Researcher: The target is a rhodanese-like domain-containing protein from a Rhodospirillaceae bacterium: MIGPSLLFVILLSFSLSQAALSEDAGLMTPETAWQKAENGELLIIDIRTQDEWDETGIAPDAALVSLYSDWGIPNLEFVTEILAALDGDKDKPFALICAGGVRTAFAADLLRDRGFSQVFDIGEGMLGSGDGPGWLARGLPTRECSDCT

The starting minibinder is: NKFEEKLKKFEKFIEKNKKSPFAAFLYLLKSFILSINEDLGLEFLEEFEENFLDDDDDDDFSDDDERKQQSLTALFFDLVEKDKLRKAEEQQ

Modeller: All structures and changes in binding discussed here are computational predictions, not observations.

Researcher: The first trial is A24L. Binder A24, in helix 2, touches the target's loop residue I73. What does leucine do?

Modeller: The prediction puts it level with the starting design, which stays the current lead. Leucine still meets I73, as binder L28 now does, but the added bulk brings no evident benefit.

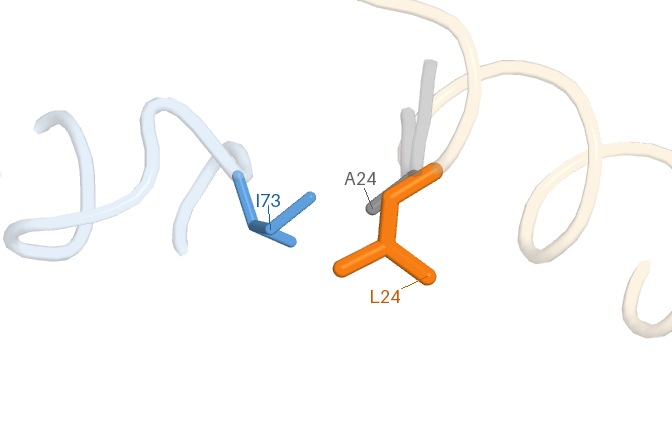
A24L beside target I73, with the old side chain gray, the new one orange and target residues blue. Each close-up shows one of several predicted models, with close polar atoms joined by dashes; the text goes by what most predictions agree on, which may be fewer bonds.

Researcher: What about T73N, in helix 4? Binder T73 hydrogen-bonds to target Y68 and nestles against Y68, P74 and F106.

Modeller: It comes out far behind in the prediction. No reliable bound arrangement emerges, so the new contacts are unknown. Threonine's compact pairing of hydroxyl and methyl probably suits this largely nonpolar spot better than an amide.

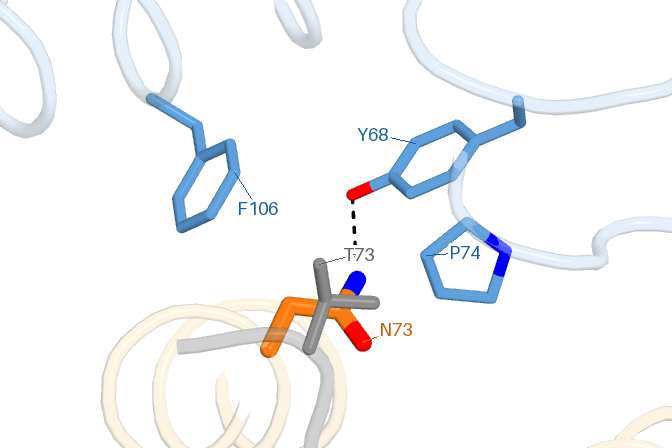
T73N with target Y68, P74 and F106.

Researcher: And T73M/F76Y? This replaces the same threonine, plus binder F76, which rests against target P74 and L76.

Modeller: The pair is less likely to bind, by the model, and again its placement is uncertain. Methionine cannot supply threonine's hydroxyl, while tyrosine brings one to a nonpolar patch. Either could be responsible.

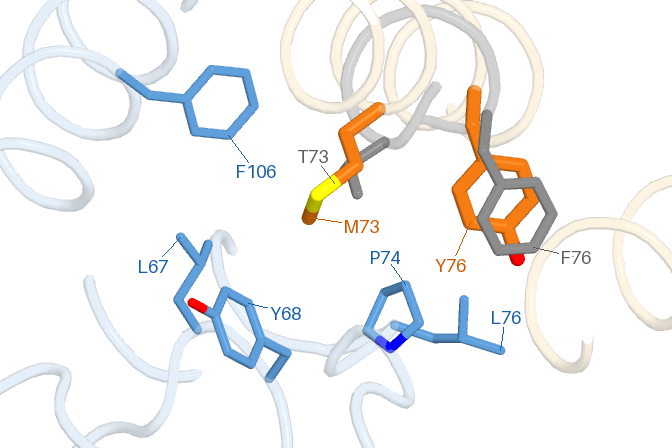
T73M/F76Y with target L67, Y68, P74, L76 and F106.

Researcher: Binder Q69 lies against target Y68 and hydrogen-bonds to the backbone of target G72. How does Q69M fare?

Modeller: It draws even with the current lead in the prediction and is not kept. Methionine holds the Y68 contact but loses the hydrogen bond, suggesting that this bond is dispensable here.

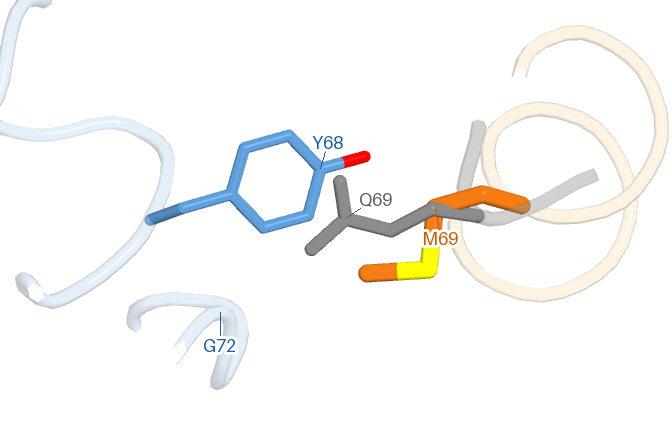
Q69M with target Y68 and G72.

Researcher: Back in helix 2, binder F25 touches target P74. What happens with F25V?

Modeller: It comes out ahead in the prediction and becomes the current lead. Valine reaches both I73 and P74, and binder F77 picks up target L76, although other contacts lapse, including binder A24's with I73. A compact hydrophobic side chain seems enough for this loop, but the contacts don't clearly explain the gain.

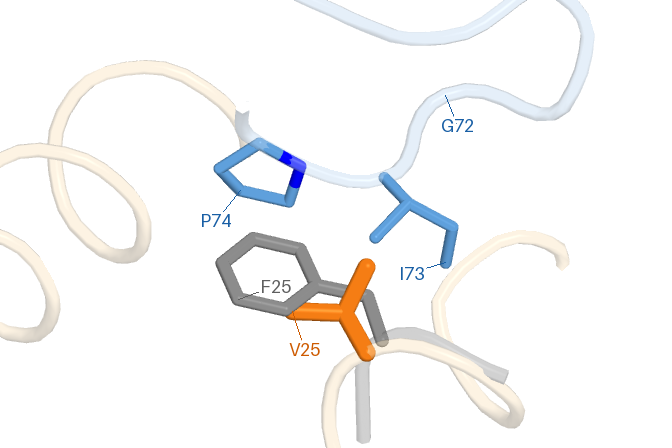
F25V with target G72, I73 and P74.

Researcher: Next is V25F/Q70N. Binder V25 touches target I73 and P74, and binder Q70 leans on the target's helical residue F106.

Modeller: This design is more likely to bind, by the model, and takes over as the current lead. The restored phenylalanine meets I73 and P74. N70 keeps F106 and adds hydrogen bonding to target Y68, including a backbone interaction, while binder E66 gains a salt bridge with target R103 and binder E81 loses its bridge to target R114. Only Q70N now separates this design from the start, so the shorter amide appears helpful, perhaps by fitting closer to Y68.

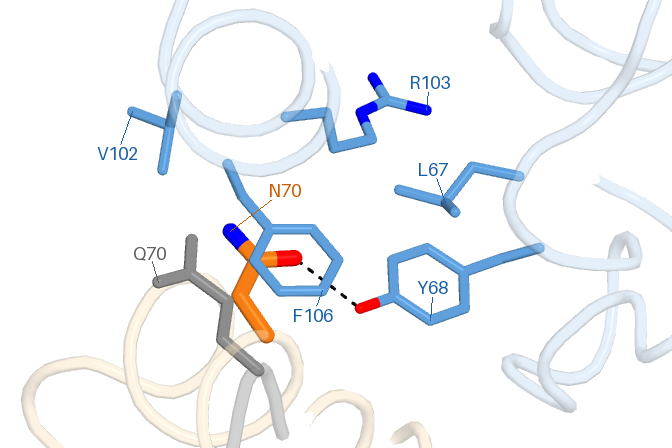
Q70N with target L67, Y68, V102, R103 and F106.

Researcher: What of Q69Y/V80N? Binder Q69 now hydrogen-bonds to both Y68 and G72 on the target, and binder V80 touches target L76.

Modeller: The prediction places it behind the current lead. Tyrosine keeps the G72 bond but loses Y68, and the binder's E66 bridge to R103 disappears. Asparagine still reaches L76, though a polar amide is probably a poor partner for leucine. The changes' effects can't be separated.

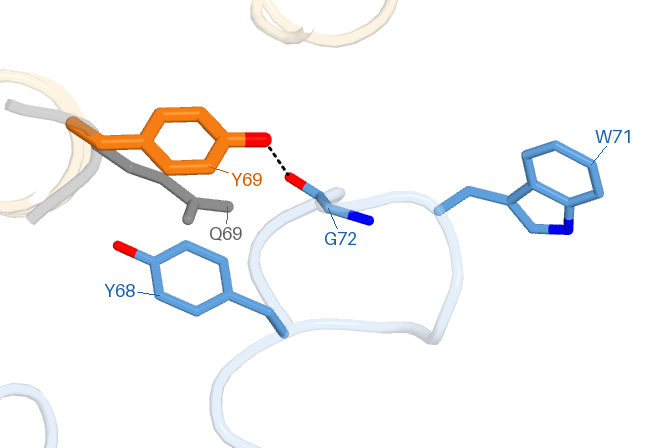
Q69Y with target Y68, W71 and G72.

Researcher: Then N70R/F76M, where binder N70 engages target Y68 and F106, and binder F76 covers target P74 and L76?

Modeller: Binding is far less likely, by the model. Methionine retains P74 and L76, but arginine keeps only F106, and binder E66 loses target V102 and R103. A long cation near R103 may be unwelcome, though losing the phenylalanine ring could matter too.

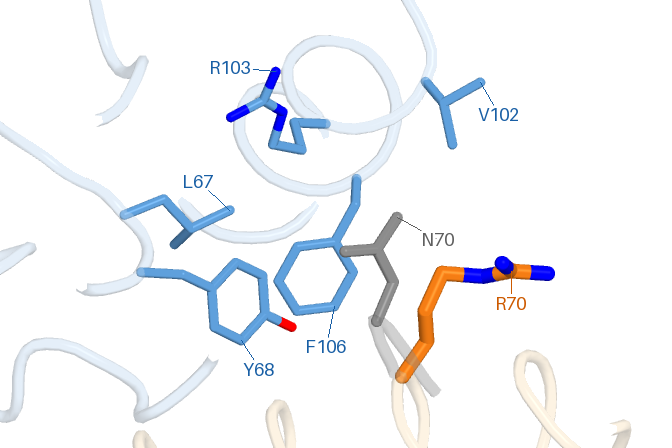
N70R with target L67, Y68, V102, R103 and F106.

Researcher: Consider N70T/D78K. Binder N70 has those same partners, and binder D78, originally salt-bridged to target R114, now only grazes it.

Modeller: The pair comes out ahead in the prediction and is carried forward as the current lead. T70 gives up the hydrogen bonding but fits against target Y68, R103 and F106, and binder F77 gains F106. K78 finds no lasting partner on the target. Snug packing by threonine is a plausible reason, but neither change is isolated.

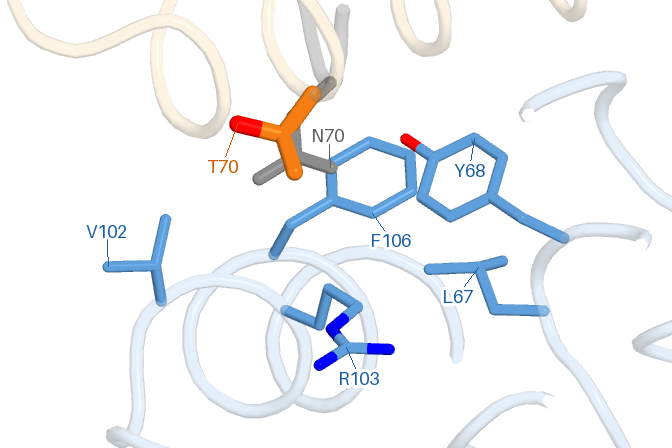
N70T with target L67, Y68, V102, R103 and F106.

Researcher: How about F25H? In the current lead, binder F25 sits against target P74.

Modeller: It falls far behind in the prediction. Histidine still touches P74, but binder L28 shifts from target I73 to P74, Q69 loses its bond to target G72, and T70 loses target R103. Since both valine and phenylalanine serve here, hydrophobic character probably matters more than having a ring.

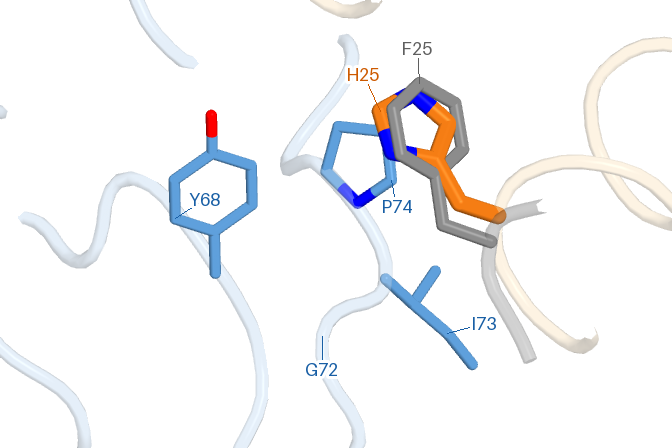
F25H with target Y68, G72, I73 and P74.

Researcher: Take L28F/Q69H. Binder L28 contacts target I73, while binder Q69 bonds to target Y68 and G72.

Modeller: It is about as likely to bind as the current lead, by the model, so the lead stands. F28 keeps I73, and histidine reproduces glutamine's hydrogen bonds while also resting against G72. The replacements seem to do much the same jobs as the originals.

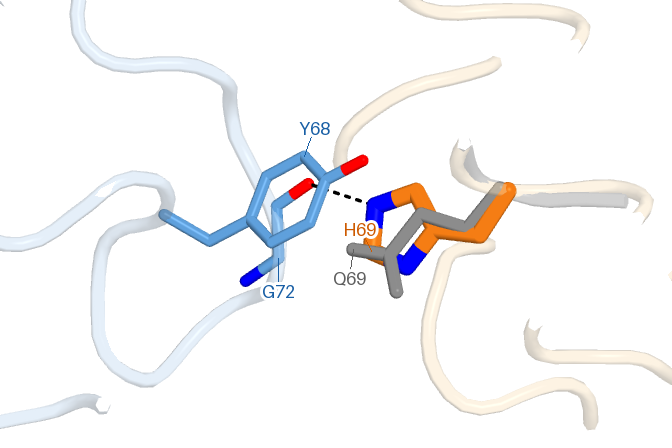
Q69H with target Y68 and G72.

Researcher: And F22Y/F25A? Binder F22, in a loop, just brushes target G72, and binder F25 contacts target P74.

Modeller: This one is much less likely to bind, by the model. Y22 makes no consistent contact, and A25 leaves P74, only skimming target W71 and G72. Binder Q69 and T73 also lose hydrogen bonds to target Y68. Alanine may be too small to support the target's loop, although the tyrosine could share the blame.

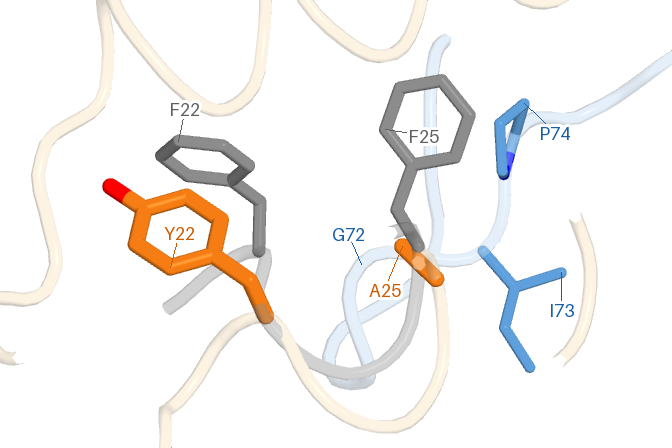
F22Y/F25A with target G72, I73 and P74.

Researcher: What does V80E do to binder V80's contact with target L76?

Modeller: The design comes out far behind in the prediction. Glutamate has no stable contact with the target, and binder L28 also loses target I73. A charged group is probably ill suited to covering leucine, consistent with the earlier setback involving polar asparagine here.

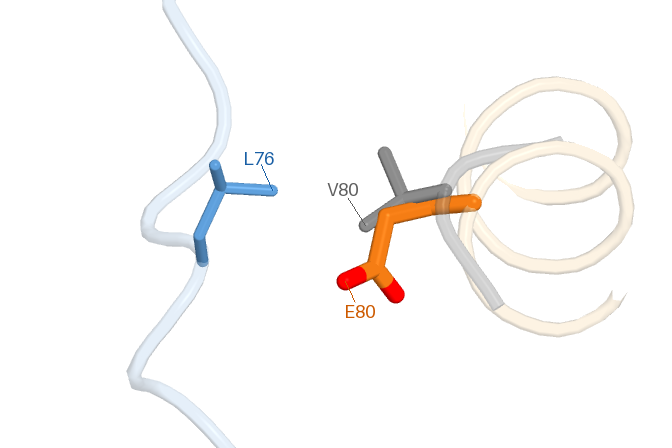
V80E with target L76.

Researcher: What about F76L, replacing the binder ring that lies against target P74 and L76?

Modeller: By the model, it is less likely to bind. Leucine touches both residues, yet binder F77 loses target P74 and F106, and binder V80 loses target L76. Phenylalanine's broad, flat face may help seat this stretch of helix. The designs carrying tyrosine or methionine here also trailed, though each had another change.

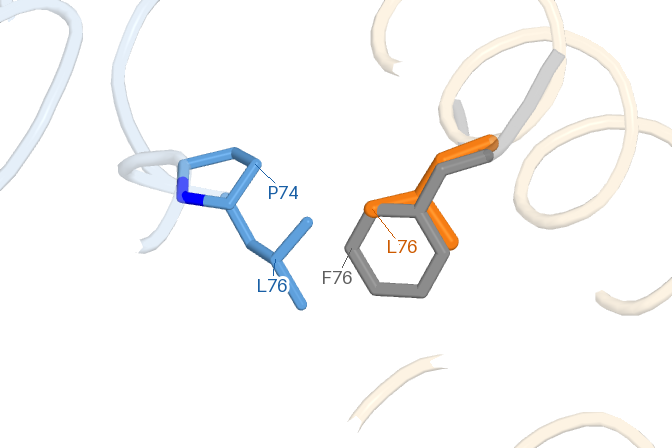
Binder F76L with target P74 and L76.

Researcher: How does A24P/Q69H compare? Binder A24 touches target I73, and binder Q69 bonds to target Y68 and G72.

Modeller: The prediction shows no real difference, and the current lead stays. Proline contacts target W71 instead of I73, histidine again preserves the hydrogen bonds, and binder E81 regains its bridge to target R114. Both positions appear fairly accommodating.

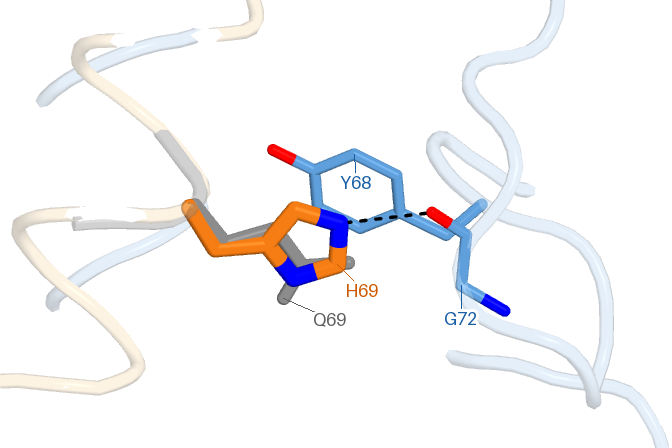
Q69H with target Y68 and G72.

Researcher: Which design is best overall?

Modeller: The one from N70T/D78K, which differs from the start by Q70T/D78K. It comes out far ahead of the start in the prediction, with a confidently modelled interface. Its sequence is: NKFEEKLKKFEKFIEKNKKSPFAAFLYLLKSFILSINEDLGLEFLEEFEENFLDDDDDDDFSDDDERKQTSLTALFFKLVEKDKLRKAEEQQ

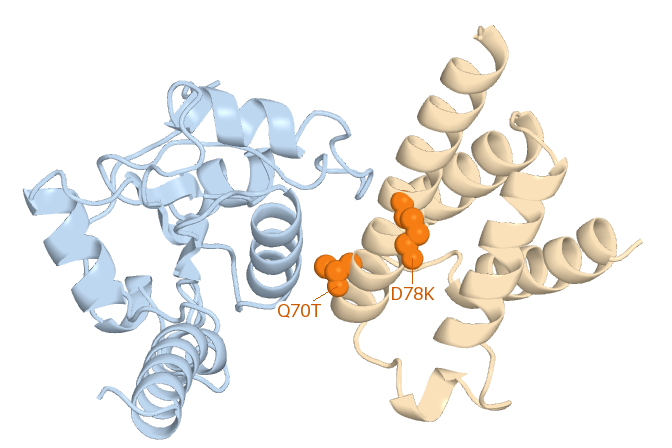
The whole final complex, with the target pale blue, the binder pale orange and side chains that differ from the start as orange spheres.

Researcher: What does this target want from a binder?

Modeller: The predictions favor largely hydrophobic coverage of the target's Y68 to L76 loop and the neighboring helix around F106. On binder helix 4, they favor threonine at 73, hydrogen-bonding to Y68, phenylalanine at 76 over P74 and L76, and nonpolar valine at 80 against L76. Binder 70 does best with a short side chain, asparagine or threonine, beside Y68 and F106. Binder F77 spans the target's loop and helix, and E66 pairs with target R103, but neither is varied in these trials.

On helix 2, the predictions favor phenylalanine or valine at 25, against target P74. Binder 24 and 69 tolerate several side chains, 28 accepts leucine or phenylalanine, and salt bridges to target R114 look optional. They disfavor asparagine at binder 73, histidine at 25, leucine at 76 and glutamate at 80. Methionine at 73, alanine at 25, arginine at 70 and asparagine at 80 also look risky, though that evidence comes only from paired changes.